# Tuning an antibody Fv against Q58766

Target, from UniProt entry Q58766: MIIMYAIGIGDNKEEVLKAYEKLKEEGIEVELIDNPKLLVDKLLDGEIDGAVRGSLSSSKVILYLRERIGKFYRASILKNPFTNGIFLLSPVGIDDISEDKNERIKDKIRIIEFASNFLKNYNIKAKVAVLSGGRLGDLGRNKVVDETIYEAEEIVEHFKGNVDIIHNGILIEEYLKDGYNIIIAVDGITGNLIFRCLGLICKIPGYGAVILSDKNVNFIDTSRNANWERYYNAIKFLIGGDFG

Starting Fv: VH: QVQLVQSGSELKKPGASVKVSCKASGYTFTSYGMNWVRQAPGQGLEWMGWINTRTGDPTYAQGFTGRFVFSLDTSVSTAYLQISSLKAEDTAVYYCARHYSWSYFDYWGQGTLVTVSS VL: DIQLTQSPSFLSASVGDRVTITCRASQGISRYLAWYQQKPGKAPKLLIYAASTLQSGVPSRFSGSGSGTEFTLTISSLQPEDFATYYCQQLYSWPTFGGGTKVEIK

Modelled complex:
Amino acid sequence: MIIMYAIGIGDNKEEVLKAYEKLKEEGIEVELIDNPKLLVDKLLDGEIDGAVRGSLSSSKVILYLRERIGKFYRASILKNPFTNGIFLLSPVGIDDISEDKNERIKDKIRIIEFASNFLKNYNIKAKVAVLSGGRLGDLGRNKVVDETIYEAEEIVEHFKGNVDIIHNGILIEEYLKDGYNIIIAVDGITGNLIFRCLGLICKIPGYGAVILSDKNVNFIDTSRNANWERYYNAIKFLIGGDFG
Amino acid sequence: QVQLVQSGSELKKPGASVKVSCKASGYTFTSYGMNWVRQAPGQGLEWMGWINTRTGDPTYAQGFTGRFVFSLDTSVSTAYLQISSLKAEDTAVYYCARHYSWSYFDYWGQGTLVTVSS
Amino acid sequence: DIQLTQSPSFLSASVGDRVTITCRASQGISRYLAWYQQKPGKAPKLLIYAASTLQSGVPSRFSGSGSGTEFTLTISSLQPEDFATYYCQQLYSWPTFGGGTKVEIK
């Protein structure tokens, strides 16, 4: 069986085609698929070995993927700007975790477990930092901030001793300087905004967003409006998992 | 009071197997990871790997992927190290050590001497 | 794989002496360094974690300092019970130990 990959092509055709041509120059065969359901079906039915959403609509592709495999989360893979390593930022899908407090905590626990296993497959020790909206010294100032702090502390207590995990508040830059490589955002909106600032504005190198699930799905989510390099890098990661 | 009690010393021939136990008490066993550390006679400490006590998922240091197997029996709060196809170079004291937050080893077993000789 | 180099590997000292042991990491490890004391025939005992935080029950004559690649363990006034081998351990990545420093009575 020939190993086959696919990129979704919708809007932003010029950047997808540029990535396609570059991959073709390197001898990498990639199918361009303009149908959201077909992209997902070919991946899950084993007709292709890996897929990148490309410039297809997020709502169409991600909704159908959820229909086929159930609940999953997304984690962006980014280069750590302070170290020679990578980190995972999750959740990054705006609808990846529940609005309900108790279900949100369960979602974050599952994300930490799946992300830790992901890093273990690359022989990387997981070092988990759970973000909140403030520091412990900020308790009592704002009910929403207090809730995020209590949730982060509960998650740390769940894992204590079996995972290298910390909560020291909102200080993502301190976590990255200290080599934490799993960064748990407060929610999907916060995670998405952090990704857009770091990856799209500051242009920290990245490899797209992987699927975190109890199912093995070789799929990379990418921005509909990405440059060709993001689509190219996503395919290269699916092939070899090389972080450079 | 946290305590890790290891099984007694072993004298084995090359090619045999050994299973070292580490029984934990004074805390919730499944809340803290268990590490194994080797110390050959007159030598320093060498991390062998660890086992997640909640899931049973082991991780082995490079050089310990093969003849070394970590396992658990959570019903008796015990971690095990099994070494198969024993070689003379496996002669060492083997320690279990509890994994705490920030990954330091706060409590250690007393050590189990395994001697491998003809 | 992060290598830790301890120095000296051996030192001879008298009761009351100030003793300094160094640990150098092959790459930056922030503050993720622990110090252990081991007496002959005994398991190691945690003294210091996070480079400078004393473990509960450890005498205040022990102190740690450093960050990045250079770390020290200091015993301000050596006592008879402090004659032992001391190990550093990094916890930034998969754990590794330094080679040890044996402190003997002069």

The site centres on two target loops, Asn123 to Lys125 and Lys160 to Ile165, bordered by Lys120, Lys127, His158, Phe159 and Asp178 to Tyr180. Binder residues are marked HC (heavy chain) or LC (light chain) and numbered sequentially along each chain; unmarked residues are the target's. Every structure and change in binding here is computed, not measured.

## Trial 1: HC Asn52Leu

Q: HC Asn52 lies in CDR-H2, with unknown contacts because the starting Fv, the first baseline, has no reliable pose. Should I expect HC Asn52Leu to leave binding intact, or change it?

A: Change it, for the worse, by prediction. The variant has no reliable pose either, so contacts cannot explain the drop. HC Asn52 stays.

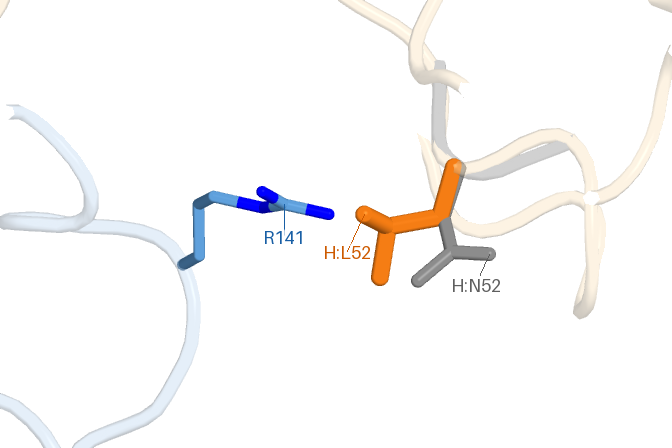
HC Asn52Leu, with the old binder laid onto the new pose, shows the old side chain in gray, the new in orange and target Arg141 in blue. The close-ups each come from a single predicted structure, whose polar contacts are dashed; the text goes by what most predictions agree on, which may be fewer bonds.

## Trial 2: HC Ser101Thr

Q: HC Ser101, in CDR-H3, likewise has no assignable contacts. Could you tell me whether HC Ser101Thr is likely to hurt the interaction?

A: No, it is predicted to help, and it becomes the baseline. The threonine makes no consistent target contact, so its branched side chain may act indirectly, by restricting the loop's shape.

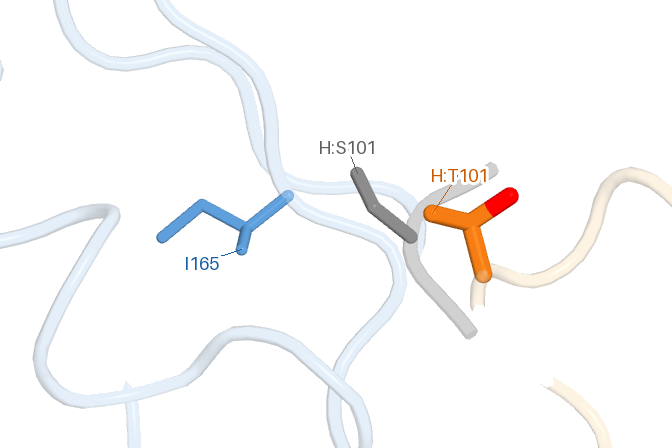
HC Ser101Thr is shown with target Ile165.

## Trial 3: LC Trp94Tyr

Q: LC Trp94, in CDR-L3, rests against Ile124 and Lys125. Good or bad for binding: LC Trp94Tyr?

A: Neither, as modelled, so the baseline keeps tryptophan. Tyrosine covers the same residues plus Asn123. Heavy-chain contacts appear at Phe159, Asn162 and Ile166, while Lys120 loses its salt bridge with HC Asp57 and its hydrogen bond with HC Thr59. Either aromatic ring seems to suit this loop, and the other shifts may cancel out.

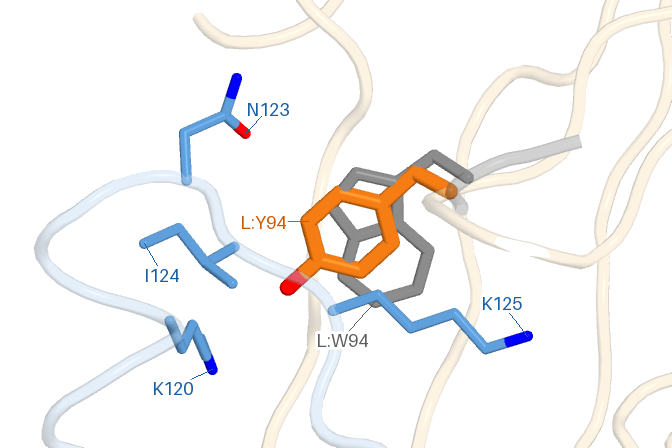
LC Trp94Tyr is shown with target Lys120, Asn123, Ile124 and Lys125.

## Trial 4: HC Thr101Gln

Q: HC Thr101 has no lasting hold on the target. Is the HC Thr101Gln variant going to bind worse?

A: No, it is expected to bind better, and it is carried forward. The glutamine's backbone hydrogen-bonds to that of Gly161. HC His99 and HC Trp102 gain hydrogen bonds to the Asn162 backbone, and HC Trp102 settles against Val163. Glutamine probably helps by favoring a CDR-H3 shape that fits along the target loop.

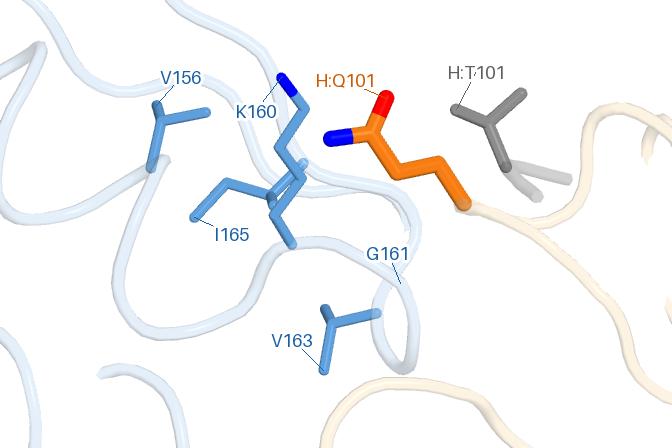
HC Thr101Gln is shown with target Val156, Lys160, Gly161, Val163 and Ile165.

## Trial 5: HC Thr53Ser/Arg54Asn

Q: In CDR-H2, HC Thr53 hydrogen-bonds to Asn162 through both backbone and side chain, while HC Arg54 grazes His158 and Asn162. How would you describe the impact of HC Thr53Ser/Arg54Asn on binding?

A: Strongly negative, the prediction says, and both swaps are dropped. No dependable pose remains. Serine keeps the hydroxyl but lacks the methyl that may orient it, and asparagine lacks arginine's reach and charge. Either loss could be responsible.

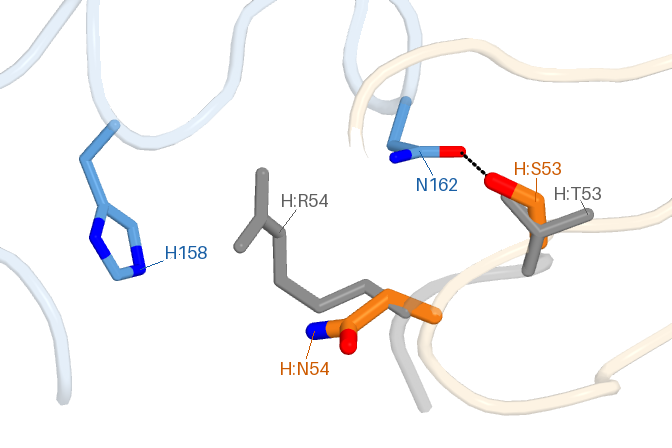
HC Thr53Ser/Arg54Asn is shown with target His158 and Asn162.

## Trial 6: HC His99Ser/LC Ser93Asp

Q: HC His99, in CDR-H3, hydrogen-bonds to the Asn162 backbone, and LC Ser93, in CDR-L3, brushes Lys125. Should I expect HC His99Ser/LC Ser93Asp to leave binding intact, or change it?

A: Change it, much for the worse in the model, so the baseline stands. The Fv can no longer be placed with confidence. Serine may be too short to replace the histidine's bond, but the added negative charge could also be at fault.

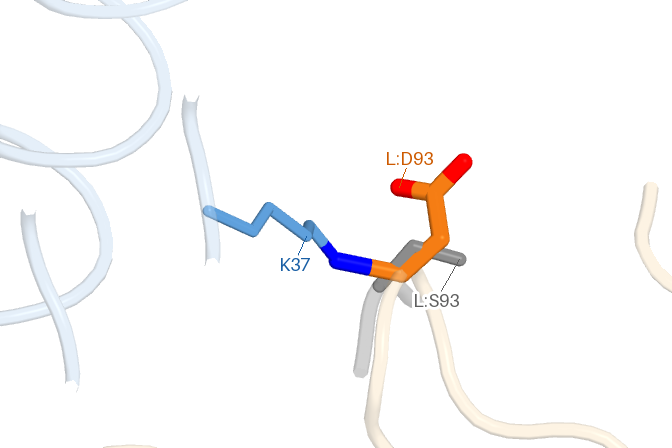
LC Ser93Asp is shown with target Lys37, the old binder laid onto the new pose.

## Trial 7: HC Gln101Asn/Ser103Ala

Q: HC Gln101 pairs backbone to backbone with Gly161, while nearby HC Ser103 has no regular target partner. Could you let me know whether HC Gln101Asn/Ser103Ala is likely to hurt the interaction?

A: No, computed binding actually improves, and both swaps join the baseline. Asparagine keeps the backbone pairing and adds a side-chain hydrogen bond to the Gly161 backbone; alanine stays out of contact. The LC Ser93 backbone gains a bond to Lys125, while HC Trp102 leaves Val163. The shorter amide seems well sized for Gly161, though the alanine may share the credit.

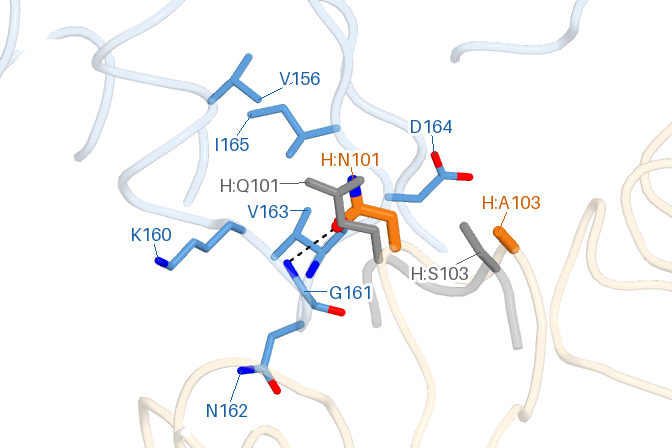
HC Gln101Asn/Ser103Ala is shown with target Val156 and Lys160 through Ile165.

## Trial 8: HC Gly33Gln

Q: HC Gly33, in CDR-H1, lightly touches Gly161 and Asn162. Good or bad for binding: HC Gly33Gln?

A: Very bad, by prediction, and glycine stays. The variant has no trustworthy pose. Having no side chain probably lets the target loop come close here, and glutamine would crowd it out.

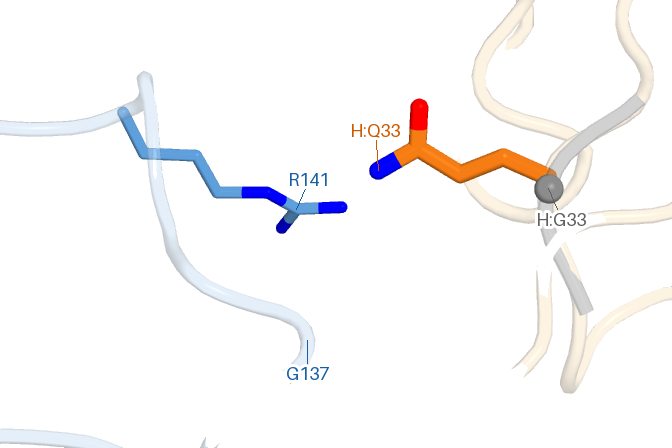
HC Gly33Gln is shown with target Gly137 and Arg141, the old binder laid onto the new pose.

## Trial 9: HC Thr53Leu

Q: HC Thr53 holds Asn162 with its backbone and its hydroxyl. Is the HC Thr53Leu variant going to bind worse?

A: Yes, far worse as modelled, so threonine is retained. The pose becomes uncertain. Leucine is bulkier and has no hydroxyl, which suggests that this spot beside Asn162 needs a small polar side chain. Serine's showing in trial 5 hints that threonine's shape matters too, though that swap is not isolated.

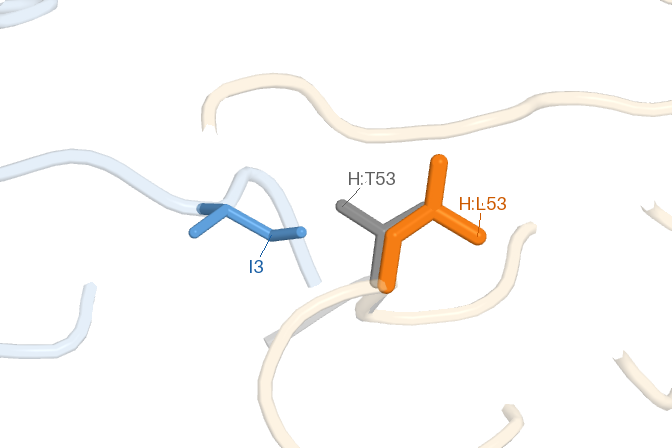
HC Thr53Leu is shown with target Ile3, the old binder laid onto the new pose.

## Trial 10: HC Ala103Asp

Q: HC Ala103, in CDR-H3, makes no consistent contact with the target. How would you describe the impact of HC Ala103Asp on binding?

A: Positive, according to the prediction, and this is the new baseline. Aspartate finds no steady partner either. Elsewhere, HC Arg54 now lies against His158 and LC Tyr32 against Lys127, while hydrogen bonds from LC Ser30 to Asp178 and from LC Ser93 to Lys125 disappear. The contacts give no clear explanation; a shift in the loop or long-range attraction to this lysine-rich site is possible.

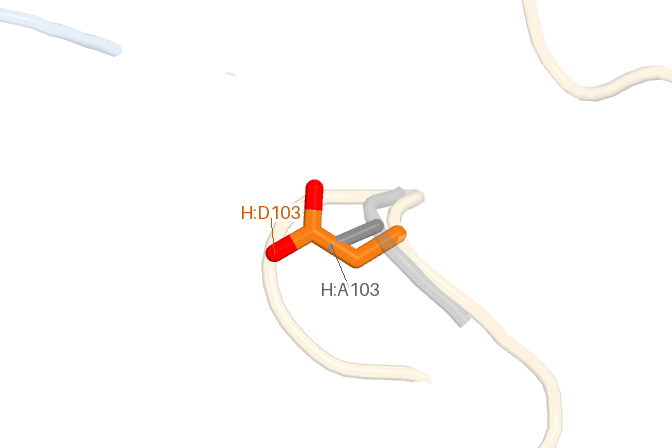
HC Ala103Asp is shown with no target residue near enough to draw.

## Trial 11: HC Ser31Gln/HC Arg54Tyr/LC Arg31Lys

Q: HC Ser31, in CDR-H1, skims Lys160 to Asn162; HC Arg54 lies against His158 and hydrogen-bonds to it; and LC Arg31, in CDR-L1, forms a salt bridge with Asp178. Should I expect HC Ser31Gln/HC Arg54Tyr/LC Arg31Lys to leave binding intact, or change it?

A: Predicted binding probably changes for the worse, and none of the swaps is kept. Glutamine skims the same residues, tyrosine only grazes His158 and Asn162, and lysine loses the salt bridge despite its charge. HC Trp102 regains Val163, but LC Trp94 loses its bond to the Asn123 backbone. The arginines' long reach may be what is missed, though no swap can be singled out.

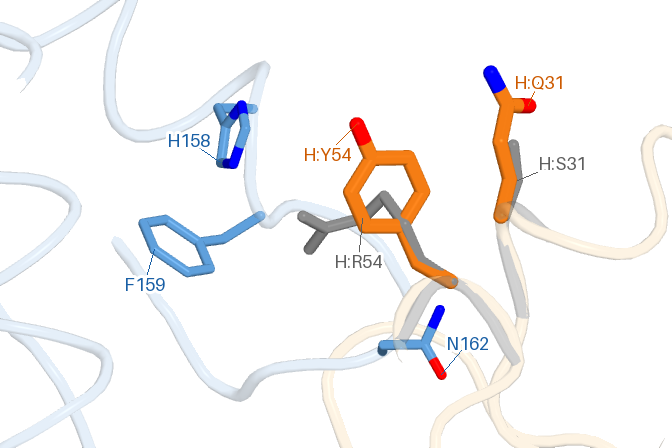
HC Ser31Gln/Arg54Tyr is shown with target His158, Phe159 and Asn162.

## Trial 12: HC Ser31Asp/Tyr104Ala/Tyr107Ile

Q: HC Ser31 just reaches Lys160 to Asn162, while HC Tyr104 and HC Tyr107, in CDR-H3, have no stable target contacts. Could you tell me whether HC Ser31Asp/Tyr104Ala/Tyr107Ile is likely to hurt the interaction?

A: Yes, it is predicted to hurt, and the baseline is unchanged. Aspartate presses against Lys160 and bonds backbone to backbone with Gly161 and Asn162, and LC Ser30 and LC Tyr32 engage Asp178. However, HC Asn101 loses its side-chain bond to Gly161, and packing at His158 and Lys127 is lost. Alanine and isoleucine stay clear of the target. The tyrosines may support CDR-H3 from within the Fv, but the swaps' effects cannot be separated.

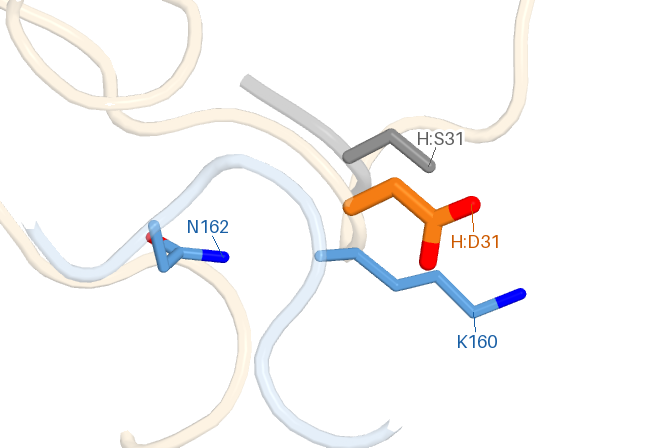
HC Ser31Asp is shown with target Lys160 and Asn162.

## Trial 13: HC Asn101Asp/Asp103Ser

Q: HC Asn101 bonds to the Gly161 backbone through its own backbone and side chain, and HC Asp103 has no steady partner. Good or bad for binding: HC Asn101Asp/Asp103Ser?

A: Very bad, as computed, and the pair is discarded. HC Asp101 loses hold of Gly161 and merely brushes Asp164, while the serine stays out of contact. HC Tyr100 leaves Gly161 and LC Tyr32 leaves Lys127, although LC Ser93 regains Lys125. Aspartate's side chain cannot donate a hydrogen bond and may be repelled by Asp164. Removing the favorable HC Asp103 could add to the damage.

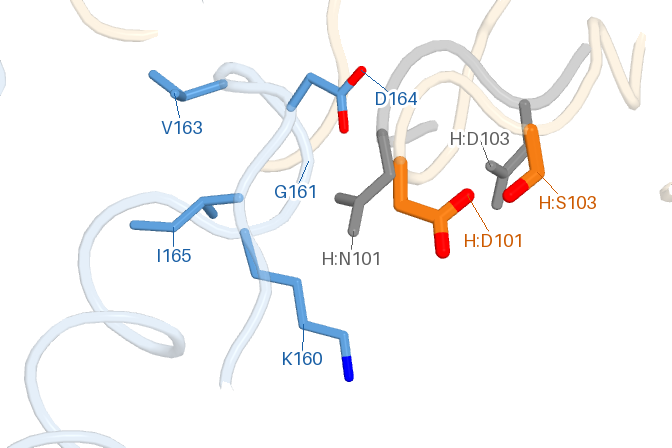
HC Asn101Asp/Asp103Ser is shown with target Lys160, Gly161, Val163, Asp164 and Ile165.

## Trial 14: HC Arg54Tyr

Q: HC Arg54 rests on His158 and hydrogen-bonds to it. Is the HC Arg54Tyr variant going to bind worse?

A: Yes, slightly worse by prediction, so arginine stays. Tyrosine makes only glancing contact with His158 and Asn162, while HC Trp102 picks up Val163. The His158 contact appears useful but secondary.

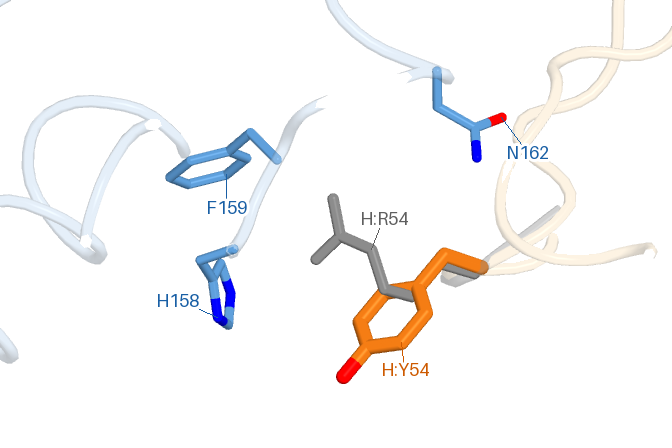
HC Arg54Tyr is shown with target His158, Phe159 and Asn162.

## The resulting design

The best design comes from trial 10. It differs from the start only by HC Ser101Asn/Ser103Asp, yet has far better predicted binding and a confidently modelled interface.

Final Fv: VH: QVQLVQSGSELKKPGASVKVSCKASGYTFTSYGMNWVRQAPGQGLEWMGWINTRTGDPTYAQGFTGRFVFSLDTSVSTAYLQISSLKAEDTAVYYCARHYNWDYFDYWGQGTLVTVSS VL: DIQLTQSPSFLSASVGDRVTITCRASQGISRYLAWYQQKPGKAPKLLIYAASTLQSGVPSRFSGSGSGTEFTLTISSLQPEDFATYYCQQLYSWPTFGGGTKVEIK

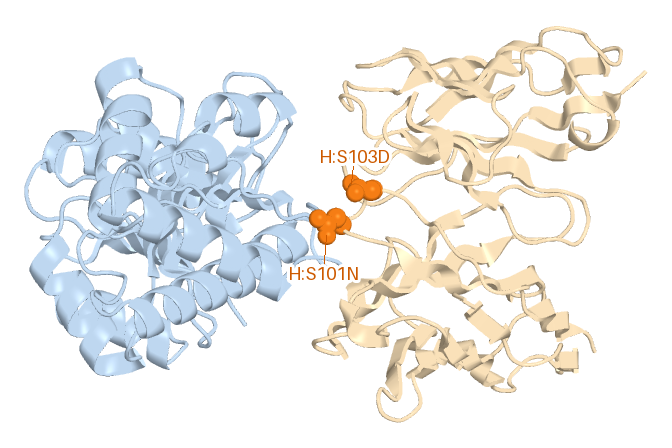
The whole final complex shows the target in pale blue, the binder in pale orange and the side chains that differ from the start as orange spheres.

## What this target wants

The predictions favor a close, hydrogen-bonded fit around Gly161 and Asn162. Asn162 bonds to HC Thr53 and the backbones of HC Thr30 and HC Gly33, rests against HC Trp50 and HC Asn52, and offers its backbone to HC His99 and HC Trp102. At Gly161, HC Tyr100 supplies packing, and a neutral amide is favored at HC 101. Aspartate at HC 103 helps without steady contact.

Around this core, the models favor an aromatic ring at LC 94 over Asn123 to Lys125 and, mildly, arginine at HC 54 beside His158. They also pair HC Asp57 with Lys120 and LC Arg31 with Asp178.

They disfavor bulk at HC 33 and leucine at HC 52 or HC 53. On the weaker evidence of combined swaps, they also argue against an acid at HC 101, replacing HC His99, or removing HC Tyr104 and HC Tyr107 just because they lack target contacts.